# Substitutions in a minibinder against CTP synthetase

The target was CTP synthetase from Halobacteriales.

Target sequence: MTMAVVAGPDEDGLGDALEVGGATVNRAGGTAARPQLEEAGIVDADLFVLTDARLATSIPVAKDLNPDVRVVVYARDTVPEFARGQAGHIVDPRLLDAETVAEELL

Starting binder sequence: SYFERLLARAGEYVVELQGAIAQVGNRYYVELSEELAEELKEYGETIEEDAEDLARAHRKAGFEAEAFQDPDNPNVWYLVIVLPEANQ

Folding the sequences together gives this model.
Amino acid sequence: MTMAVVAGPDEDGLGDALEVGGATVNRAGGTAARPQLEEAGIVDADLFVLTDARLATSIPVAKDLNPDVRVVVYARDTVPEFARGQAGHIVDPRLLDAETVAEELL
Amino acid sequence: SYFERLLARAGEYVVELQGAIAQVGNRYYVELSEELAEELKEYGETIEEDAEDLARAHRKAGFEAEAFQDPDNPNVWYLVIVLPEANQ
């Protein structure tokens, strides 16, 4: 069973679509700092989904805690250049809907 | 404040992540917010510890990165992230 940690609001629905597709979705609180990622289960996660580009400094923390986690950015705002190389997928919700993205990730 | 001086040197560019960010050339300065500090207290951690963790994680990711305390306010910390220079 796929487990995903979602950081940021889920207004574009990727977390919900992953749940519909059969994944367990845990949500990191607030600023998605290291203890919030740990509490959400990042160490055992298959996916780390970032829905707010303003949280991009969390990506290297997630990878440090789980080097194998697949990082997906599903956000309308541009990801800062320092974080782009750390994400496996960067998807604009206006270009590809949550159901389609969830099917590709599962 | 120190961050206001960073913004003055950054010119036209400010991006807001986890707090305020200024970009000066190939360097990003991330101001770690008081809200983050309050959240960390619930886990028994300090803003200094988190700033150092962030810098270490970014160095592991291949960046030059450092955390430092605001010279004007000892309770405020920054993460600086340096992009590799492009060969000109």
């Amino acid at each position: 069973m796929t487990m995903a940690v979602v950081a940021g609001p889920d207004e574009d629905g990727l977390g919900d679509a992953l749940e519909v597709g059969g994944a367990t979705v845990n949500r990191a609180g607030g600023t998605a700092a290291r203890p919030q990622l740990e509490e959400a289960g990042i160490v055992d996660a298959d996916l780390f989904v970032l829905t707010d580009a303003r949280l991009a400094t969390s990506i290297p923390v997630a990878k440090d805690l789980n080097p194998d986690v697949r990082v997906v950015v599903y956000a309308r705002d541009t990801v800062p250049e320092f974080a782009r190389g750390q994400a496996g997928h960067i998807v604009d919700p206006r270009l590809l809907d949550a159901e389609t993205v969830a099917e590709e990730l599962l | 404040s120190y961050f206001e001086r960073l913004l003055a040197r950054a010119g036209e560019y400010v991006v807001e992540l986890q707090g305020a960010i200024a970009q000066v050339g190939n360097r990003y300065y991330v101001e770690l917010s008081e809200e983050l500090a309050e959240e960390l207290k619930e886990y028994g951690e300090t803003i200094e510890e988190d700033a150092e963790d962030l810098a270490r994680a970014h160095r592991k990711a291949g960046f030059e990165a450092e955390a430092f305390q605001d010279p004007d306010n000892p309770n405020v910390w920054y993460l600086v992230i340096v992009l590799p220079e492009a060969n000109q």

All structures and binding outcomes described here were computed, not measured.

## Gln18 to Leu, Glu45 to Tyr, His58 to Phe

The binder's strand residue Gln18 grazed target Arg54, loop residue Glu45 lay against target Pro35, and His58 in helix 3 met target Thr57, Pro60 and Phe82. The mutant was predicted to be a large regression from the starting design, which remained the working design. No reliable pose emerged, leaving the cause unknown.

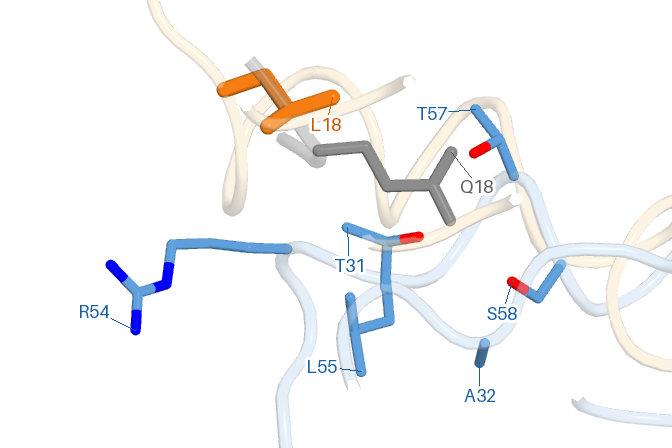
Gln18 to Leu, overlaid on the earlier pose near target Arg54 and Thr57, with the old side chain gray, the new one orange and target residues blue. In every panel, a dashed line is a polar contact in that particular model; the text follows the consensus of the predictions, so the two can differ.

## Glu39 to Asp, Lys60 to Tyr, Ala61 to His, Leu79 to Asn

Binder Glu39, in helix 2, hydrogen-bonded to target Thr31 and Gln36, while Lys60, in helix 3, formed a salt bridge with target Asp64. Binder Ala61 brushed target Pro60 and Gln86, and Leu79 brushed target Thr57. The modelled complex bound far less tightly and had no dependable pose. Shortening the acid and removing the positive charge may have broken two polar anchors.

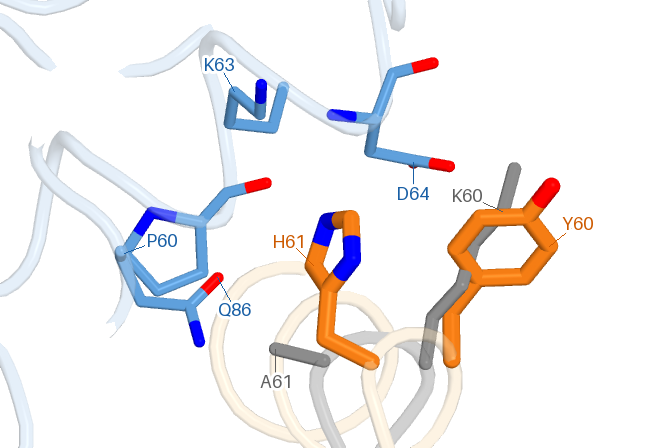
Ala61 to His and Lys60 to Tyr, overlaid on the earlier pose near target Pro60, Asp64 and Gln86.

## Gln18 to Leu, Glu52 to Arg, His58 to Phe

Binder Glu52, in helix 3, had no lasting target contact; Gln18 skimmed target Arg54, and His58 met target Thr57, Pro60 and Phe82. Predicted binding strength was much lower than for the working design. The pose was uncertain, so contacts offered no explanation.

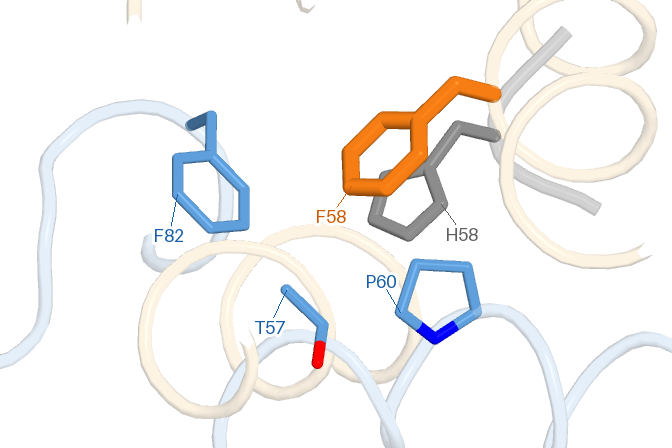
His58 to Phe, overlaid on the earlier pose near target Thr57, Pro60 and Phe82.

## Glu16 to Ala, Glu45 to Asp, Ala57 to Tyr

Binder Glu16 made no steady contact, Glu45 touched target Pro35, and Ala57, in helix 3, rested against target Pro60 and Val61. The calculation suggested far poorer binding, without a trustworthy pose. A tyrosine ring may not have fitted where a methyl group had sufficed.

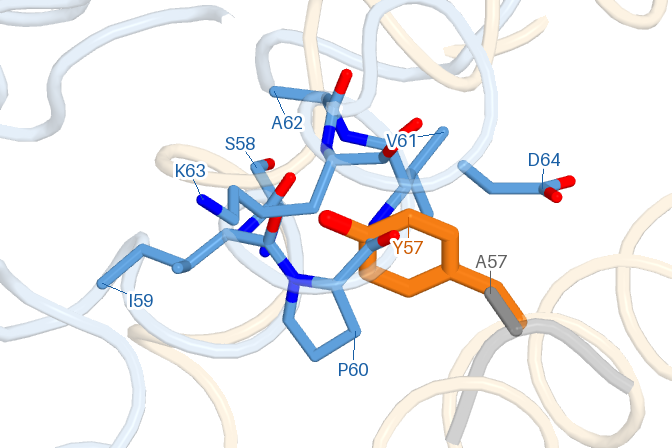
Ala57 to Tyr, overlaid on the earlier pose near target Pro60 and Val61.

## Leu17 to Phe, Gln18 to His, Tyr43 to Ile, Asp53 to Glu

Binder Leu17 contacted target Arg54 and Pro80, and Gln18 grazed that arginine. Binder Tyr43 covered target Pro35 and Gln36 and hydrogen-bonded to target Glu39, while Asp53 paired with target Arg34. This mutant was a predicted step down from the working design.

His18 gained packing on Arg54, but Phe17 lost contact, Ile43 kept only Pro35, and Glu53 scarcely reached Arg34. The lost packing and salt bridge probably outweighed the gain.

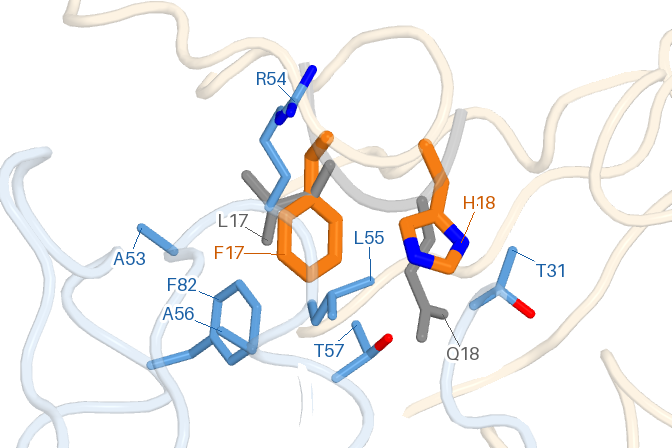
Gln18 to His and Leu17 to Phe near target Arg54 and Thr57.

## Gln18 to Ile, Phe63 to Tyr, Leu79 to Ile, Leu83 to Phe

The binder's loop residues Phe63 and Leu83 both touched target Phe82, while its Gln18 and Leu79 lightly met target Arg54 and Thr57, respectively. The complex was expected to bind much less tightly, and no pose was convincing. Larger side chains may have crowded Phe82.

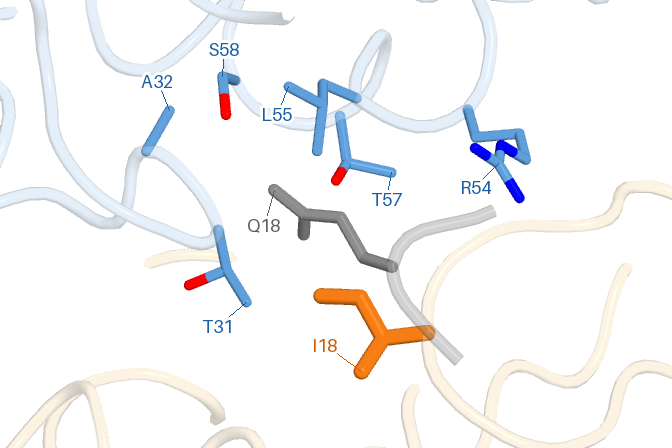
Gln18 to Ile, overlaid on the earlier pose near target Arg54 and Thr57.

## Glu16 to Ala, Tyr28 to Asp, Glu39 to Asp, Ala61 to Ile

The binder's strand residue Tyr28 leaned on target Phe82, and its Glu39 bonded to target Thr31 and Gln36. Binder Glu16 and Ala61 contributed little contact. Computed binding strength fell far below that of the working design, with no settled pose. Two short carboxylates probably supplied neither the ring's surface nor glutamate's reach.

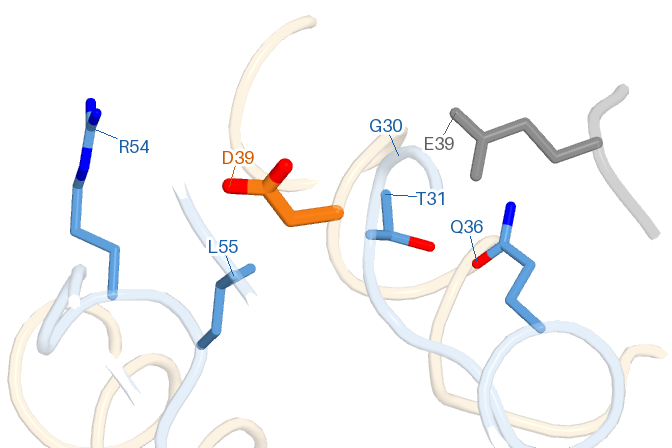
Glu39 to Asp, overlaid on the earlier pose near target Gly30, Thr31 and Gln36.

## Glu16 to Asp, Glu39 to Thr, Lys60 to Tyr, Phe63 to Thr

Binder Glu16 lacked steady contacts, whereas Glu39, Lys60 and Phe63 engaged target Thr31, Asp64 and Phe82, respectively. Modelling suggested much poorer binding and gave no reliable pose. Hydrogen bonds, a salt bridge and aromatic packing may all have gone at once.

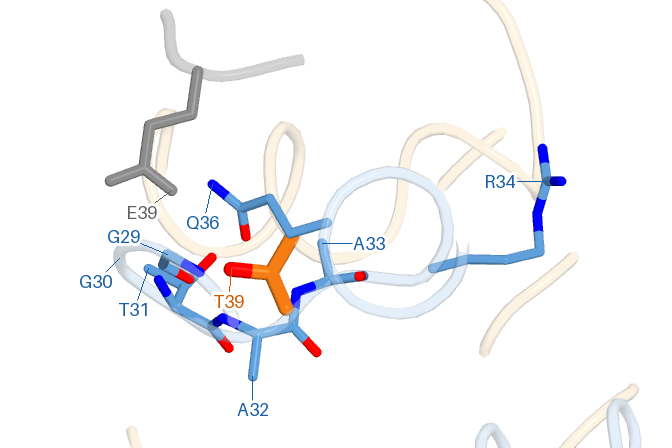
Glu39 to Thr, overlaid on the earlier pose near target Gly30, Thr31 and Gln36.

## Glu45 to Tyr, Asp50 to His, His58 to Phe

Binder Asp50, in helix 3, only brushed target Ala33 and Arg34. Binder Glu45 lay on target Pro35, and His58 on target Thr57, Pro60 and Phe82. The mutant was predicted to be a large improvement and became the working design.

His50 now packed against Ala33, while Tyr45 and Phe58 kept their predecessors' partners. Elsewhere, binder Tyr28 reached target Glu81, although Glu39 and Tyr43 each lost a hydrogen bond and Leu40 left Pro35. Aromatic rings plausibly suited these largely nonpolar patches. The first mutant also carried Tyr45 and Phe58, but with Leu18 and Asp50, so their value apparently depended on context.

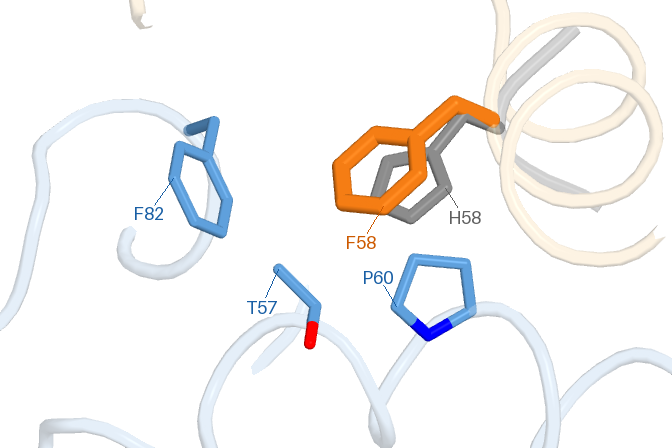
His58 to Phe near target Thr57, Pro60 and Phe82.

## Tyr28 to Lys, Ala57 to Leu, Lys60 to Arg

Binder Tyr28 now spanned target Pro80, Glu81 and Phe82, hydrogen-bonding to the Glu81 backbone. Binder Ala57 abutted target Pro60 and Val61, and Lys60 paired with target Asp64. The modelled complex bound far less tightly and lacked a dependable pose. Arginine preserved the charge, so the lost ring or added bulk at position 57 seemed likelier causes.

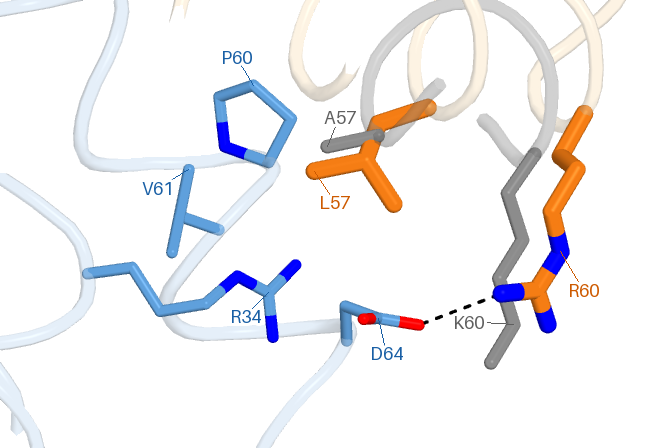
Ala57 to Leu and Lys60 to Arg near target Pro60, Val61 and Asp64.

## Ile21 to Ser, Leu36 to Tyr, Leu54 to Ile

Binder Ile21, Leu36 and Leu54 touched target Arg54, Thr31 and Thr57, respectively. Predicted binding strength was lower than for the working design. Tyr36 and Ile54 kept their partners, but Ser21 and binder Gln18 both lost their packing on Arg54. Uncovering the arginine's aliphatic stem may have been the cost.

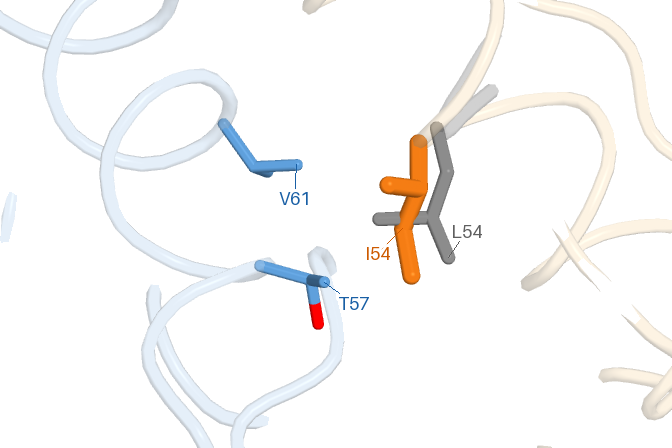
Leu54 to Ile near target Thr57 and Val61.

## Tyr28 to Lys, Glu39 to Gly, Asp53 to Glu

Binder Tyr28 covered target Pro80 through Phe82, Glu39 bonded to the target's Thr31 backbone and Gln36, and Asp53 paired with target Arg34. The calculation suggested far poorer binding, with the pose unresolved. Glycine offered no side chain for those bonds and may also have loosened helix 2.

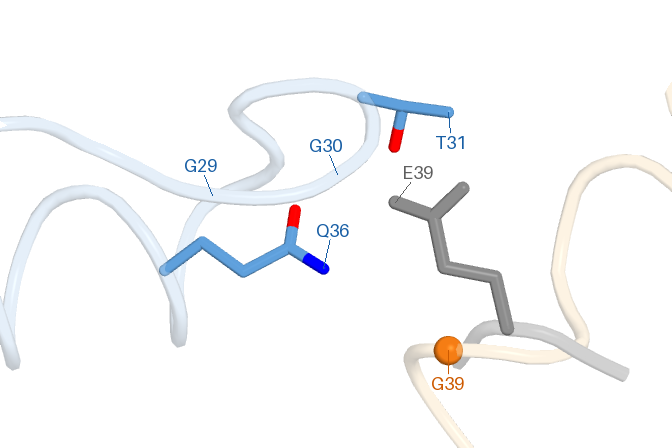
Glu39 to Gly near target Gly30, Thr31 and Gln36.

## Tyr45 to Ile, His50 to Asn, Ala57 to Tyr, Phe58 to Trp

Binder Tyr45 and His50 lay on target Pro35 and Ala33, while Ala57 and Phe58 shared target Pro60. The prediction was a large regression, without a credible pose. Two enlarged neighbours may have overfilled the space around Pro60.

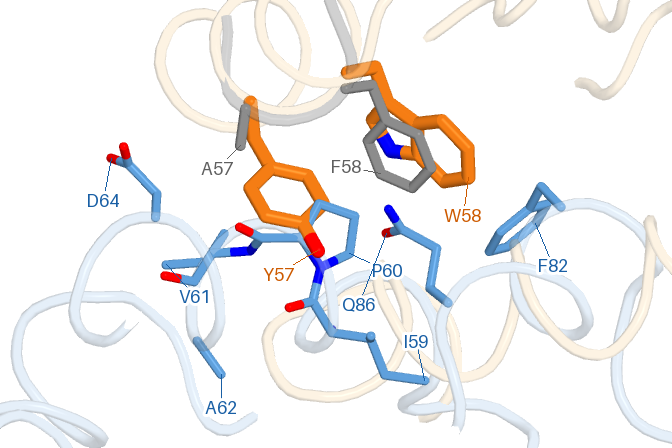
Phe58 to Trp and Ala57 to Tyr, overlaid on the earlier pose near target Pro60, Val61 and Phe82.

## Ile21 to Val, Tyr45 to Phe, Leu54 to Tyr, Phe58 to Tyr

Binder Ile21 met target Arg54, Tyr45 met target Pro35, and Leu54 and Phe58 both contacted target Thr57. The complex was expected to bind much less tightly.

Tyr54 and Tyr58 added hydrogen bonds to target Ser58 and the Thr57 backbone, and Phe45 retained Pro35. However, Val21 left Arg54, and binder Tyr28 lost target Pro80 and its bond to the Glu81 backbone. The new bonds perhaps failed to repay the burial of two hydroxyls and the disturbed packing.

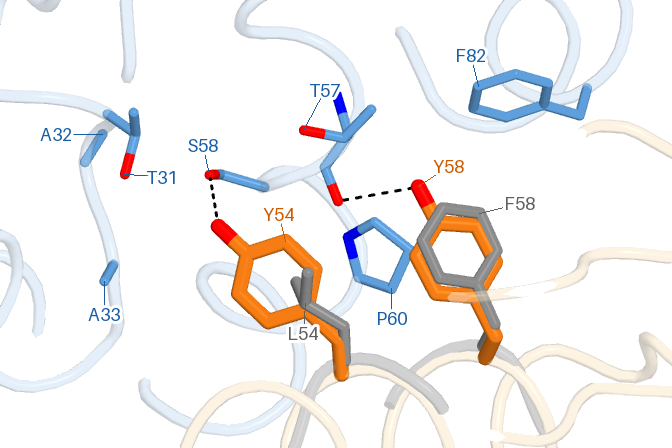
Phe58 to Tyr and Leu54 to Tyr near target Thr57, Ser58 and Pro60.

## Tyr45 to Phe, Asp53 to Gln, Leu83 to Asn

Binder Tyr45 rested on target Pro35, Asp53 paired with target Arg34, and Leu83 touched target Glu81 and Phe82. Computed binding strength was far lower than for the working design. Phe45 stayed on Pro35, but neutral Gln53 met Arg34 without a salt bridge, and Asn83 lost Phe82. The missing charge and hydrophobic cover were the likely causes.

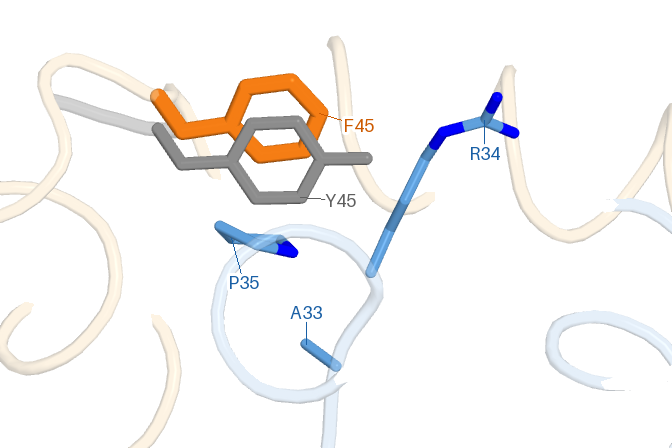
Tyr45 to Phe near target Arg34 and Pro35.

## Gln18 to Asn, Glu39 to Asn, Asp53 to Glu, Phe63 to Lys

Binder Gln18 now contacted target Ala53 and Arg54 and hydrogen-bonded to target Asp77. Binder Glu39, Asp53 and Phe63 engaged target Thr31, Arg34 and Phe82, respectively. Modelling suggested much poorer binding and left the pose in doubt. Altered polar reach and a charge beside Phe82 may both have contributed.

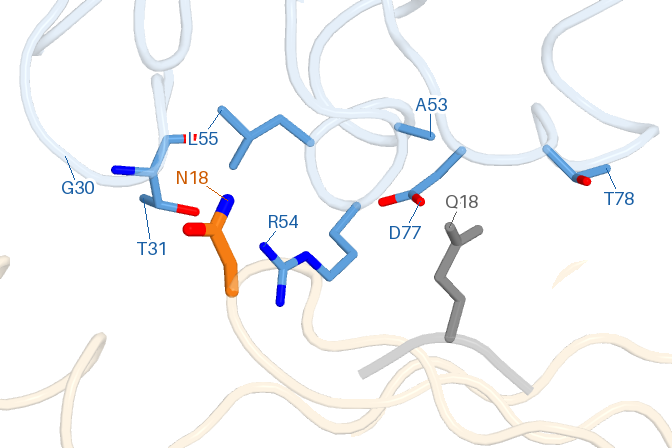
Gln18 to Asn, overlaid on the earlier pose near target Ala53, Arg54 and Asp77.

## Gln18 to Leu, Ala20 to Gly, Glu52 to Arg, Ala86 to Glu

Of these binder residues, only Gln18 steadily touched the target, at Ala53, Arg54 and Asp77. The mutant was a predicted improvement and became the working design.

Leu18 kept all three partners without the hydrogen bond, and the other new residues made no lasting contact, so contacts did not explain the gain. Leu18 and Arg52 had fared badly in the third mutant, which again suggested that context mattered.

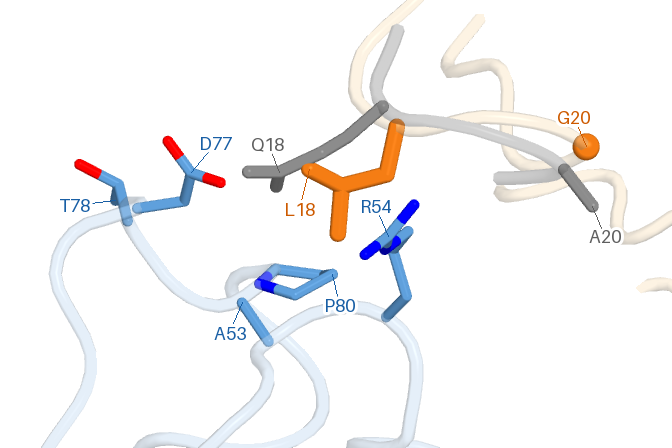
Gln18 to Leu and Ala20 to Gly near target Ala53, Arg54 and Asp77.

## Tyr28 to Asp, Leu36 to Ala, Glu39 to Met, Leu40 to Ala

Binder Tyr28 covered target Pro80 through Phe82. In helix 2, Leu36 touched target Thr31, Glu39 bonded to target Thr31 and Gln36, and Leu40 grazed both. The modelled complex bound less tightly than the working design's.

Asp28 kept only Phe82, bonding to its backbone. Met39 met target Ala33 and Gln36 without hydrogen bonds, the alanines made little or no contact, and binder Arg56 lost a salt bridge to target Asp64. Thinner packing and fewer polar links probably accounted for the decline.

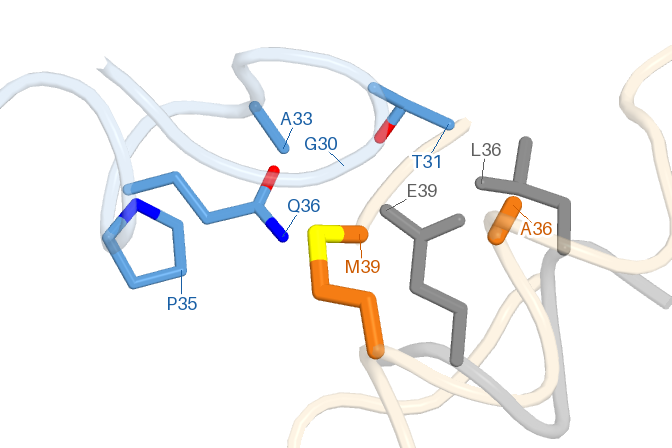
Glu39 to Met and Leu36 to Ala near target Thr31, Ala33 and Gln36.

## What the target asked of a binder

The best design carried Leu18, Gly20, Tyr45, His50, Arg52, Phe58 and Glu86, and was predicted to bind far better than the starting design.

Final binder sequence: SYFERLLARAGEYVVELLGGIAQVGNRYYVELSEELAEELKEYGYTIEEHARDLARAFRKAGFEAEAFQDPDNPNVWYLVIVLPEENQ

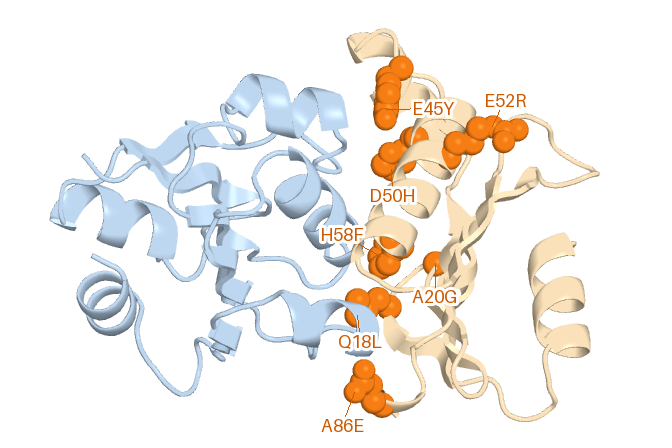
The final complex, with the target pale blue, the binder pale orange and side chains differing from the start as orange spheres.

Because substitutions came in groups, preferences at single positions remained inferences. The predictions favored aromatic and aliphatic cover for target Phe82, supplied by binder Tyr28, Phe58, Phe63, Ile81 and Leu83. They favored binder Val30 and Leu54 against target Thr57, and a small Ala57 against target Pro60 and Val61. Binder Tyr43 and Tyr45 suited target Pro35, His50 suited target Ala33, and Leu18 could cover target Arg54.

The favored polar anchors were binder Glu39 for target Thr31 and Gln36, binder Asp53 for target Arg34, and binder Lys60 for target Asp64. The predictions argued against changing the length or charge of these anchors, adding bulk at binder positions 54 and 57, going beyond phenylalanine in size at 58, or placing polar replacements around target Phe82.